# Fitting a nanobody to a patch of rings and positive charges

How does a protein grip a surface that is both greasy and charged? This site on single-stranded DNA-binding protein combines a loop bearing proline and phenylalanine with strands rich in arginine and lysine. A binder has to cover the nonpolar groups without stranding charges away from water.

Target sequence: MNTNYLENNHLVLVGKVTSDKKFSHEIYGEKFYIFDLEVPRLSGNADIIPITISERLLEKEDLEIDKKIIVEGQFRSYNSYQNERNKLVLTVFAKDVKFIENQDEEIQASKDFVSNEVTLNGYICKKPIYRQTPFGREIADLLLAVNRAYNKSDYIPCIAWGRNARFCENIEVGTEVKVVGRVQSRTYEKKYEDGTSETKVAYEVSISSLEIVKQDDDENQNDMVNEEEQKEAM

Starting nanobody: EVQLVESGGGLVQPGRSLTLSCAASGFTVSIDEMGWYRQAPGKQRELVAAIDDGSTKYADSVKGRFTISRDNAKNSIYLQMNSLRPEDTALYYCAAYTYGPNSRLYWGQGTQVTVSS

A model of the two together, with the target as the first chain:
Amino acid sequence: MNTNYLENNHLVLVGKVTSDKKFSHEIYGEKFYIFDLEVPRLSGNADIIPITISERLLEKEDLEIDKKIIVEGQFRSYNSYQNERNKLVLTVFAKDVKFIENQDEEIQASKDFVSNEVTLNGYICKKPIYRQTPFGREIADLLLAVNRAYNKSDYIPCIAWGRNARFCENIEVGTEVKVVGRVQSRTYEKKYEDGTSETKVAYEVSISSLEIVKQDDDENQNDMVNEEEQKEAM
Amino acid sequence: EVQLVESGGGLVQPGRSLTLSCAASGFTVSIDEMGWYRQAPGKQRELVAAIDDGSTKYADSVKGRFTISRDNAKNSIYLQMNSLRPEDTALYYCAAYTYGPNSRLYWGQGTQVTVSS
């Protein structure tokens, strides 16, 4: 069973439907739709997150604006050709959905789940970019390659903060890491050379914890210990 | 038009309190961090306090005396300034920072705080 791939890309969102569903694509007769989910932050802000969902998950209850739901799934990426270039597009691919019907269920969900939590196990696929904001906040931009079955990968932008950002400054490409964080959206203005501008949305994981996964490092550490022991015995 | 409007400055005696407010308007993009800077006569502008999506940061000189807070529904921040000292006298500026490809720091006009007996 593909439990390693389920464990390496897992998210839970608890939020409110804020758009109608729109047809996205069909695979082997199964229709998929995209809709927006509003996920609150503790600060009172909210993130608007695109969800891709199979029609099969909507057989018993359909989406309605303002309906509160729990989405479990994966944070995925794909390349899309737009405006004469390839563009990385992010979506939450729903594996399961639960509709919250009343206030008691909503209270129980807040006890059972962090309302926005994603866990990714993947590989640093480009050199992280460390920087400081004018307010002295340390951040690092990462791109994580997260493998799926059939030799597919999702490329997930992440932001590390503070101590995690400093740690990322010298991390090597190809290092396997586990991150826990939240999916967030940001609007920004993109200006074009002709003087026009466009408001765009970026999606990313805001990292709360980051650690190196040591699969082959034990062999390296054992080799180093053995080498040191040989030197000392000599 | 993007505007940051400060209010709440004034003349106060040492040991007293003031609350500064800053309202942001005209932003069409996410404001990722907001905060307060101050500039005393003859000195460089210095960071006083900052707040983002749940984290705060303070200059060492104000820790324990000043508290920053944010009301996202009003797109506003506040600075509660307690136990004011003459060295807190300065022009206080609200600032906002946007992440992303065209990241930018925005400034208000400033509100004067004078701590004097």

All structures and binding outcomes here are computed predictions, and none comes from an experiment. Numbering is sequential along each chain, with no antibody scheme. Every variant mutates the running best, initially the starting nanobody, whose binding loops are CDR1, CDR2 and CDR3.

## 1. What do T to Y at position 28 and E to D at position 33 do?

This CDR1 pair is predicted to be harmful. Binder T28 only grazes the target, while E33 hydrogen-bonds to target T133 and rests against F135. Aspartate may be too short, or tyrosine too bulky, but the variant cannot be placed reliably.

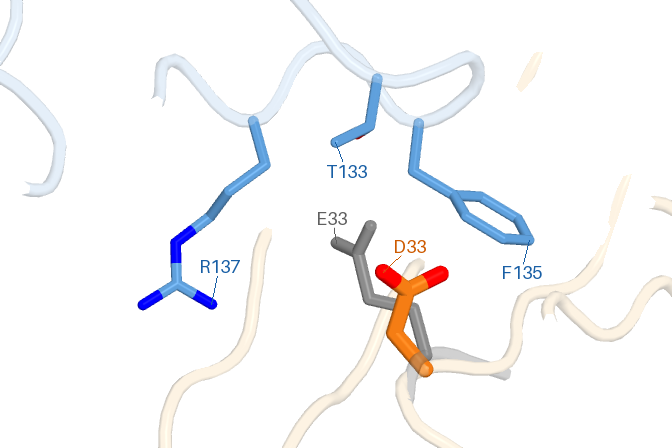
E to D at position 33, overlaid on the earlier pose, with the old side chain gray, the new orange, and target T133, F135 and R137 blue. The close-ups each come from a single predicted structure, whose polar contacts are dashed; some don't hold up in repeat predictions, and the text doesn't count them.

## 2. How about N to Y at position 102 and L to K at position 105?

The variant comes out far behind in the prediction. In CDR3, N102 hydrogen-bonds to the backbone of target E189, and L105 covers target P134 and F135. No dependable pose emerges, possibly because lysine brings charge to those nonpolar rings.

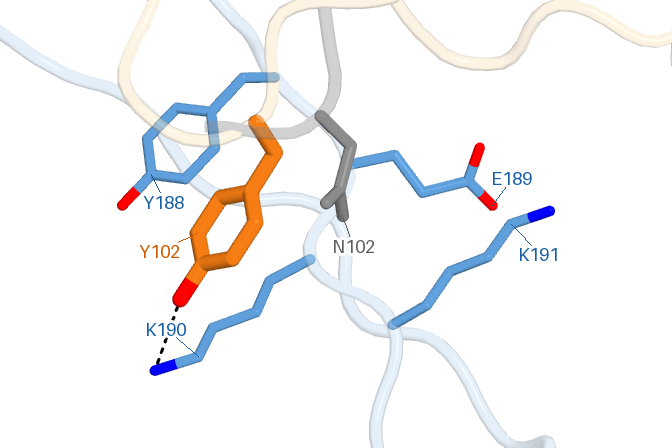
N to Y at position 102, near target Y188, E189, K190 and K191.

## 3. Does V to S at position 29 matter?

It is predicted to be harmless but no improvement, so valine stays. The CDR1 valine lies against target T187, Y188 and E189. Serine keeps the Y188 contact and hydrogen-bonds to the E189 backbone, perhaps offsetting the lost packing.

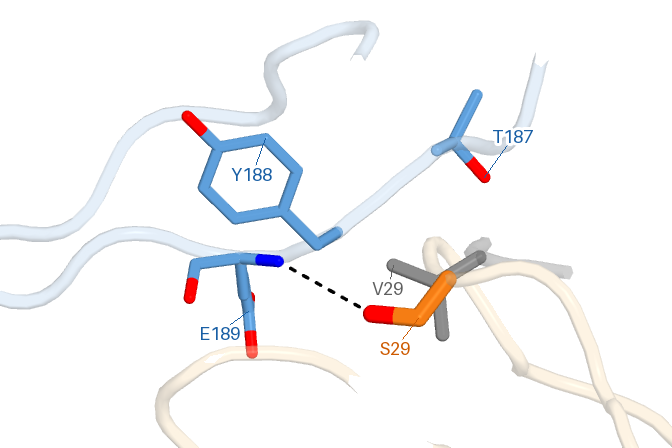
V to S at position 29, beside target T187, Y188 and E189.

## 4. What follows from Y to F at position 97 and P to D at position 101?

The prediction puts this variant behind. Binder Y97 contacts target T133, P134 and F135, while P101 meets target Y188. Replacing rigid proline with charged aspartate may loosen CDR3, though the new pose is too uncertain to tell.

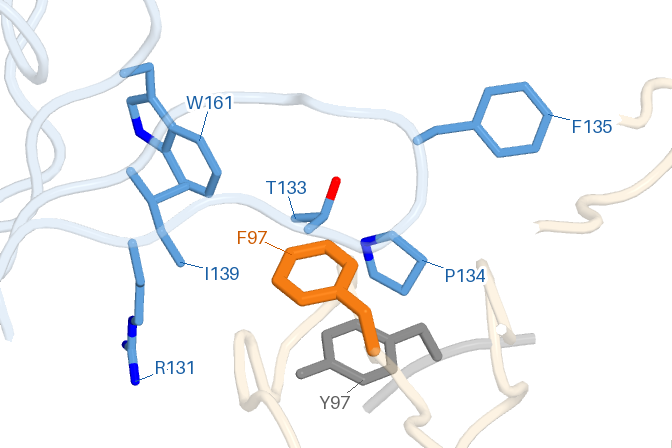
Y to F at position 97, among target T133, P134, F135 and W161.

## 5. What does S to T at position 30 change?

This mutation is predicted to be helpful and enters the running best. Like serine, threonine hydrogen-bonds to the backbone of target T187 through both backbone and side chain. It also leans against target R186, suggesting that the extra methyl group adds packing while preserving CDR1's polar attachment.

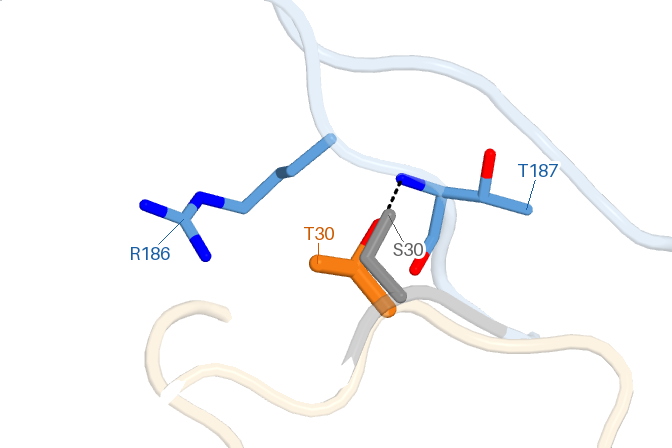
S to T at position 30, beside target R186 and T187.

## 6. How does A to G at position 50 fare?

It comes out behind in the prediction. The CDR2 alanine presses against target F135, which glycine hardly reaches. The pose shifts, and despite new contacts elsewhere, binder T30 loses its backbone pairing with target T187. One methyl group may help seat the whole nanobody.

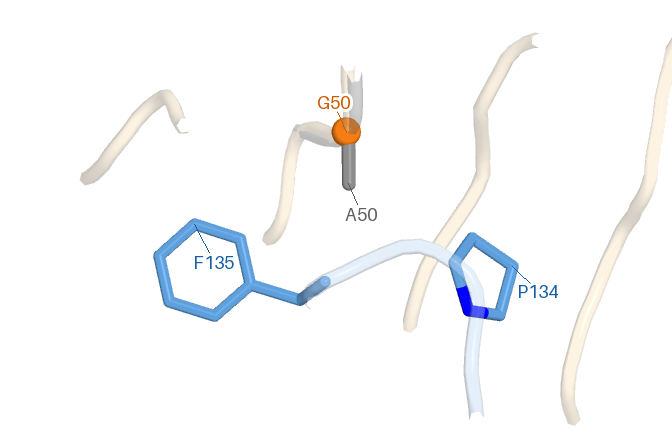
A to G at position 50 near target P134 and F135, with the old binder overlaid on the new pose.

## 7. What about T to S at position 30 with Y to F at position 97?

Together they are predicted to be harmful. In a shifted pose, binder S30 lacks threonine's bonds to target T187, and the ring at position 97 leaves target P134 and F135 for R131 and I139. Undoing the helpful threonine probably contributes.

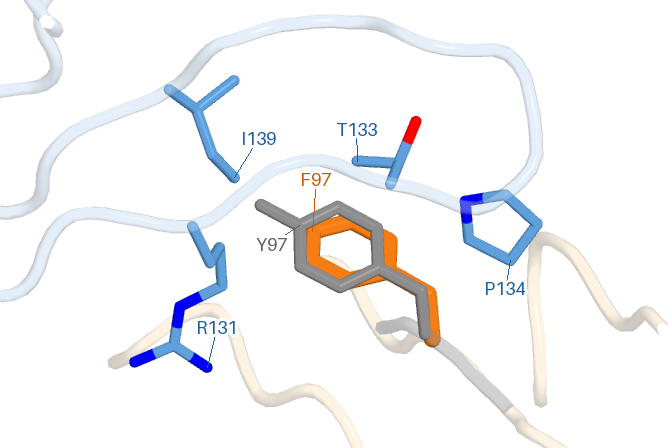
Y to F at position 97 near target R131, T133, P134 and I139, with the old binder overlaid on the new pose.

## 8. Does Y to W at position 99 make a difference?

The prediction comes out about level, and tyrosine stays. The larger CDR3 ring still contacts target W161 and R186 and trades T133 for I159, while its backbone hydrogen-bonds to R186. Either aromatic side chain seems to suit this surface.

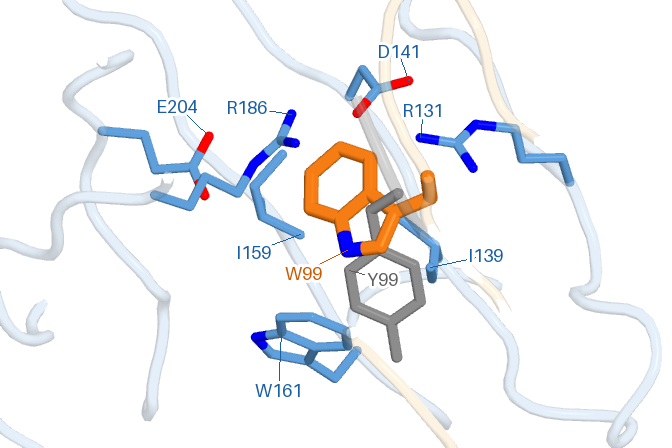
Y to W at position 99, among target I159, W161 and R186.

## 9. What happens with E to I at position 33 and D to H at position 53?

These mutations are predicted to be very harmful, leaving no reliable pose. Binder E33 hydrogen-bonds to target T133, and D53 in CDR2 forms salt bridges with target R41 and R182. Removing both negative charges plausibly spoils the match to this basic surface.

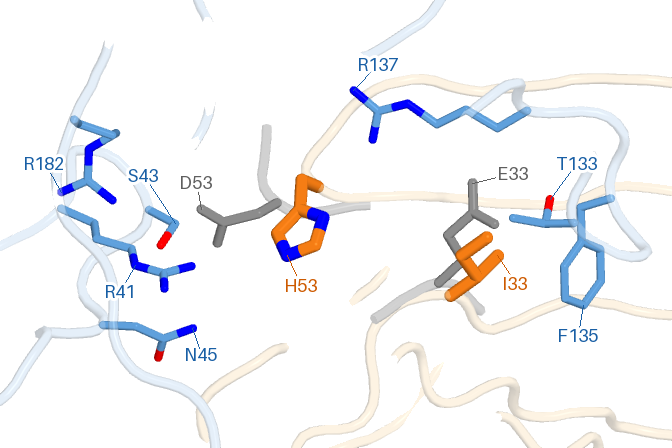
E to I at position 33 and D to H at position 53, with target R41, T133, F135 and R182.

## 10. And T to F at position 30 with M to Y at position 34?

This variant falls far behind in the prediction. Binder T30 bonds to target T187 and M34 skims target F135, but neither replacement holds a lasting contact. The pose moves, and framework residues Y37 and L47 lose target F135. The added rings may be too bulky for CDR1.

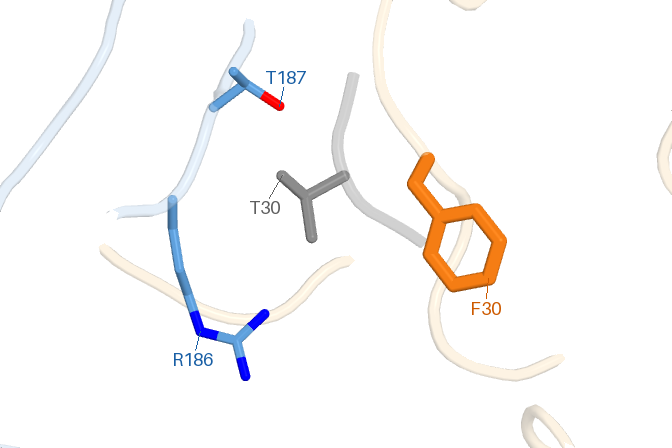
T to F at position 30, near target R186 and T187.

## 11. Where do K to R at position 57 and Y to F at position 97 lead?

The pair comes out ahead in the prediction, and both mutations are carried forward. In CDR2, arginine keeps lysine's hydrogen bond to the target F135 backbone and adds contact with target R137, despite their like charges. Binder F97 retains tyrosine's partners, and Y99 gains a hydrogen bond to target R137. The added contacts may help, but neither mutation can be credited alone.

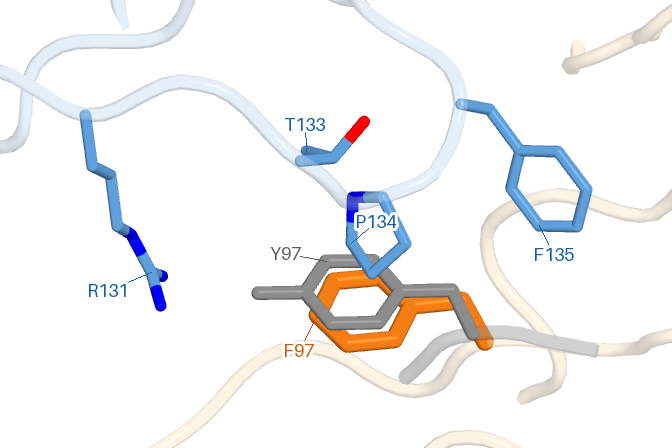
Y to F at position 97, beside target R131, T133, P134 and F135.

## 12. What comes of V to S at position 29 plus T to S at position 30?

The predicted effect is very harmful. Valine and threonine hold the target strand from R186 to E189, whereas the serines merely brush it. The same serine pair is tolerated in variant 3, so its cost may depend on the rest of the binder.

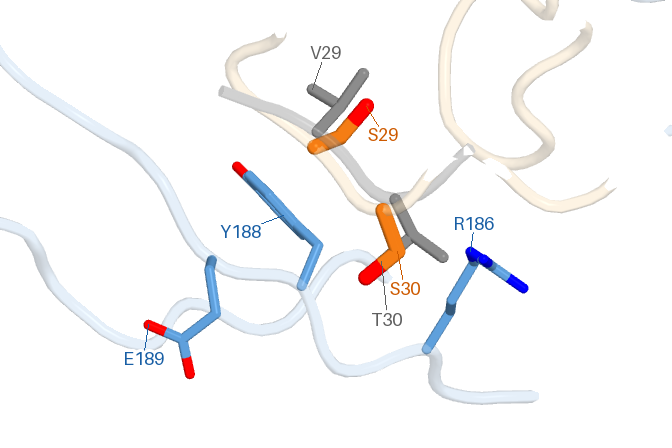
V to S at position 29 and T to S at position 30 near target R186, Y188 and E189, with the old binder overlaid on the new pose.

## 13. How do T to H at position 30 and Y to Q at position 99 fare?

They land far behind in the prediction, with no trustworthy pose. Binder T30 bonds to target T187, while Y99 touches target W161 and hydrogen-bonds to R137. Histidine may fit the strand poorly, and glutamine lacks tyrosine's broad ring.

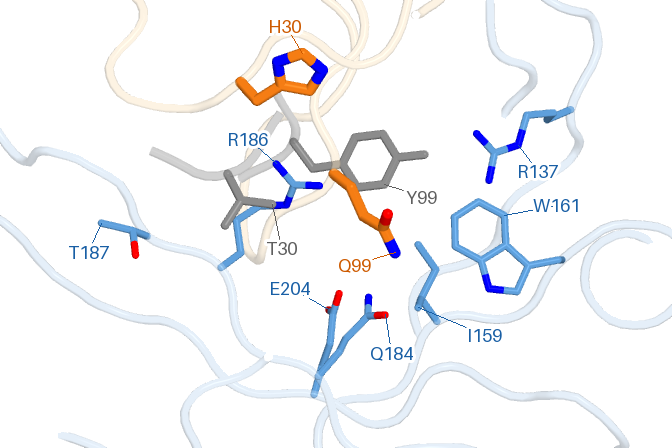
T to H at position 30 and Y to Q at position 99, with target R137, W161, R186 and T187.

## 14. What do F to Y at position 97 and R to K at position 104 bring?

They are predicted to be helpful, and this variant becomes the running best. Either ring at position 97 contacts target T133, P134 and F135, and neither residue at 104 steadily engages the target. Elsewhere, binder T28 gains a hydrogen bond to target T199, the Y99 backbone bonds to target R131, and P101 reaches target A202. The local contacts do not explain the gain, which may be indirect.

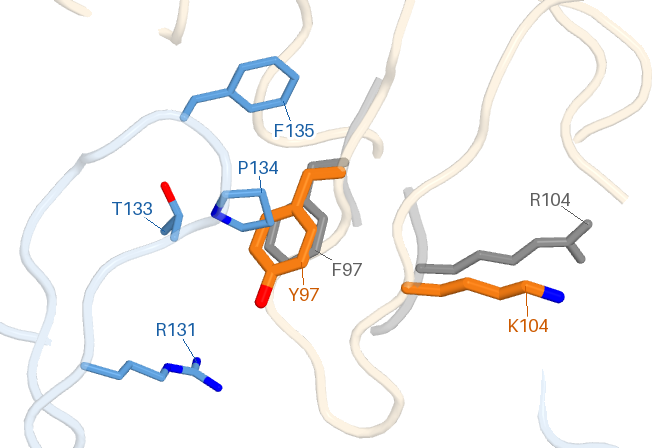
F to Y at position 97 and R to K at position 104, with target R131, T133, P134 and F135.

## 15. What about G to D at position 100 and L to Y at position 105?

The prediction places this variant far behind. Binder G100 scarcely meets target R186; aspartate instead contacts target Y188, while neighboring P101 loses target Y188 and A202. Tyrosine keeps leucine's contact with target P134 but not F135. Either mutation could disturb the fit of CDR3.

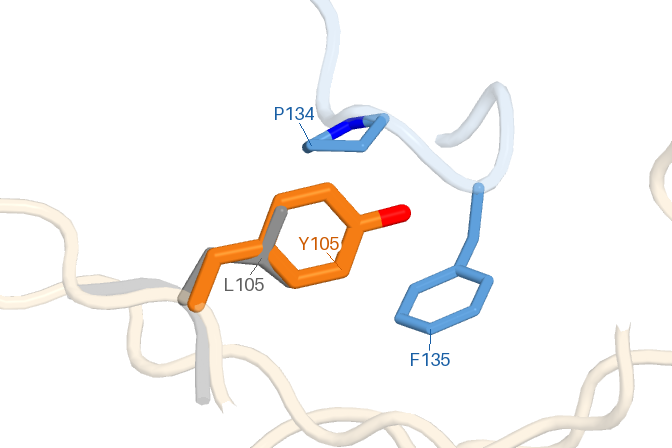
L to Y at position 105, beside target P134 and F135.

## 16. What is the effect of Y to S at position 99 and L to T at position 105?

It is predicted to be harmful. Serine hydrogen-bonds to target R186 but gives up tyrosine's packing across T133, I139, W161 and R186. Threonine reaches target P134 but, unlike leucine, misses F135. These smaller side chains probably cover too little surface.

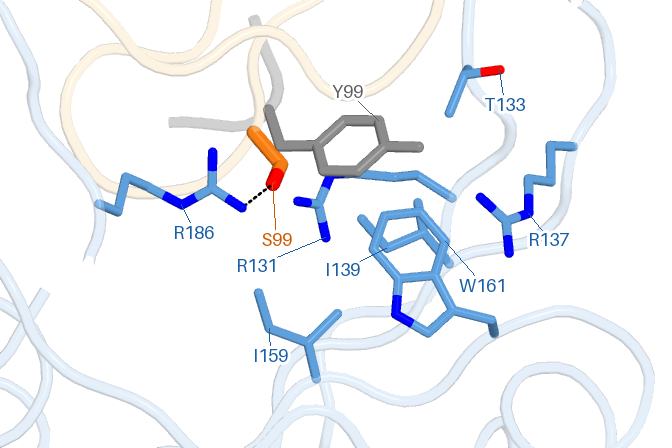
Y to S at position 99, among target T133, I139, W161 and R186.

## 17. How about G to E at position 35 with S to H at position 103?

This combination is predicted to be very harmful and yields no credible pose. Binder G35 and S103 make only glancing contact with target F135 and R131, respectively. Glutamate may crowd the phenylalanine with a charge, though the contacts cannot establish the cause.

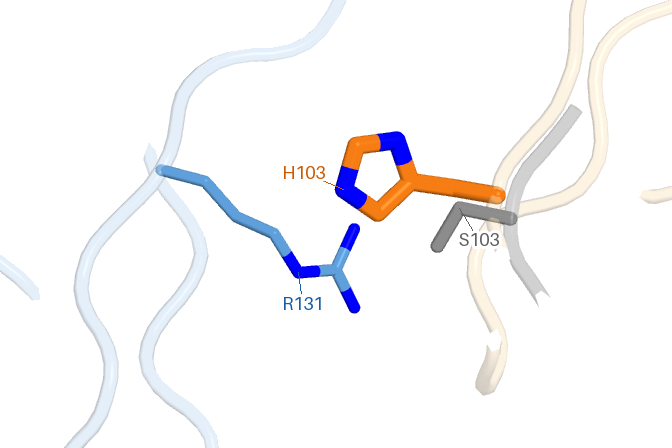
S to H at position 103, near target R131.

## The resulting design

Variant 14 is the overall best, far ahead of the start in the prediction and with a confidently modelled interface. It carries S to T at position 30, K to R at position 57 and R to K at position 104.

Final nanobody: EVQLVESGGGLVQPGRSLTLSCAASGFTVTIDEMGWYRQAPGKQRELVAAIDDGSTRYADSVKGRFTISRDNAKNSIYLQMNSLRPEDTALYYCAAYTYGPNSKLYWGQGTQVTVSS

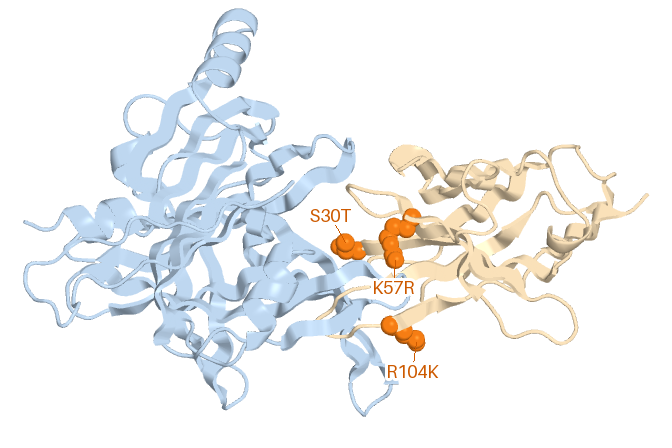
The final complex, with the target pale blue, the binder pale orange and side chains that differ from the start as orange spheres.

The predictions favor a snug, largely nonpolar cradle for target P134 and F135, built from binder Y37, L47, A50, A95, L105 and an aromatic ring at 97. They also favor a large aromatic at 99 against target W161, with compact V29 and T30 along the target strand around T187.

Around this core, the favored design uses acidic side chains: binder D32, D52 and D53 pair with target R186, R137 and R41, respectively, and E33 hydrogen-bonds to target T133. Binder R57 bonds to the target F135 backbone.

The predictions disfavor glycine at 50. With less certainty, because the mutations come in pairs, they also argue against bulky rings at 30, losing the acids at 33 and 53, nonaromatic residues at 99, replacing L105, and adding acids at 35, 100 or 101.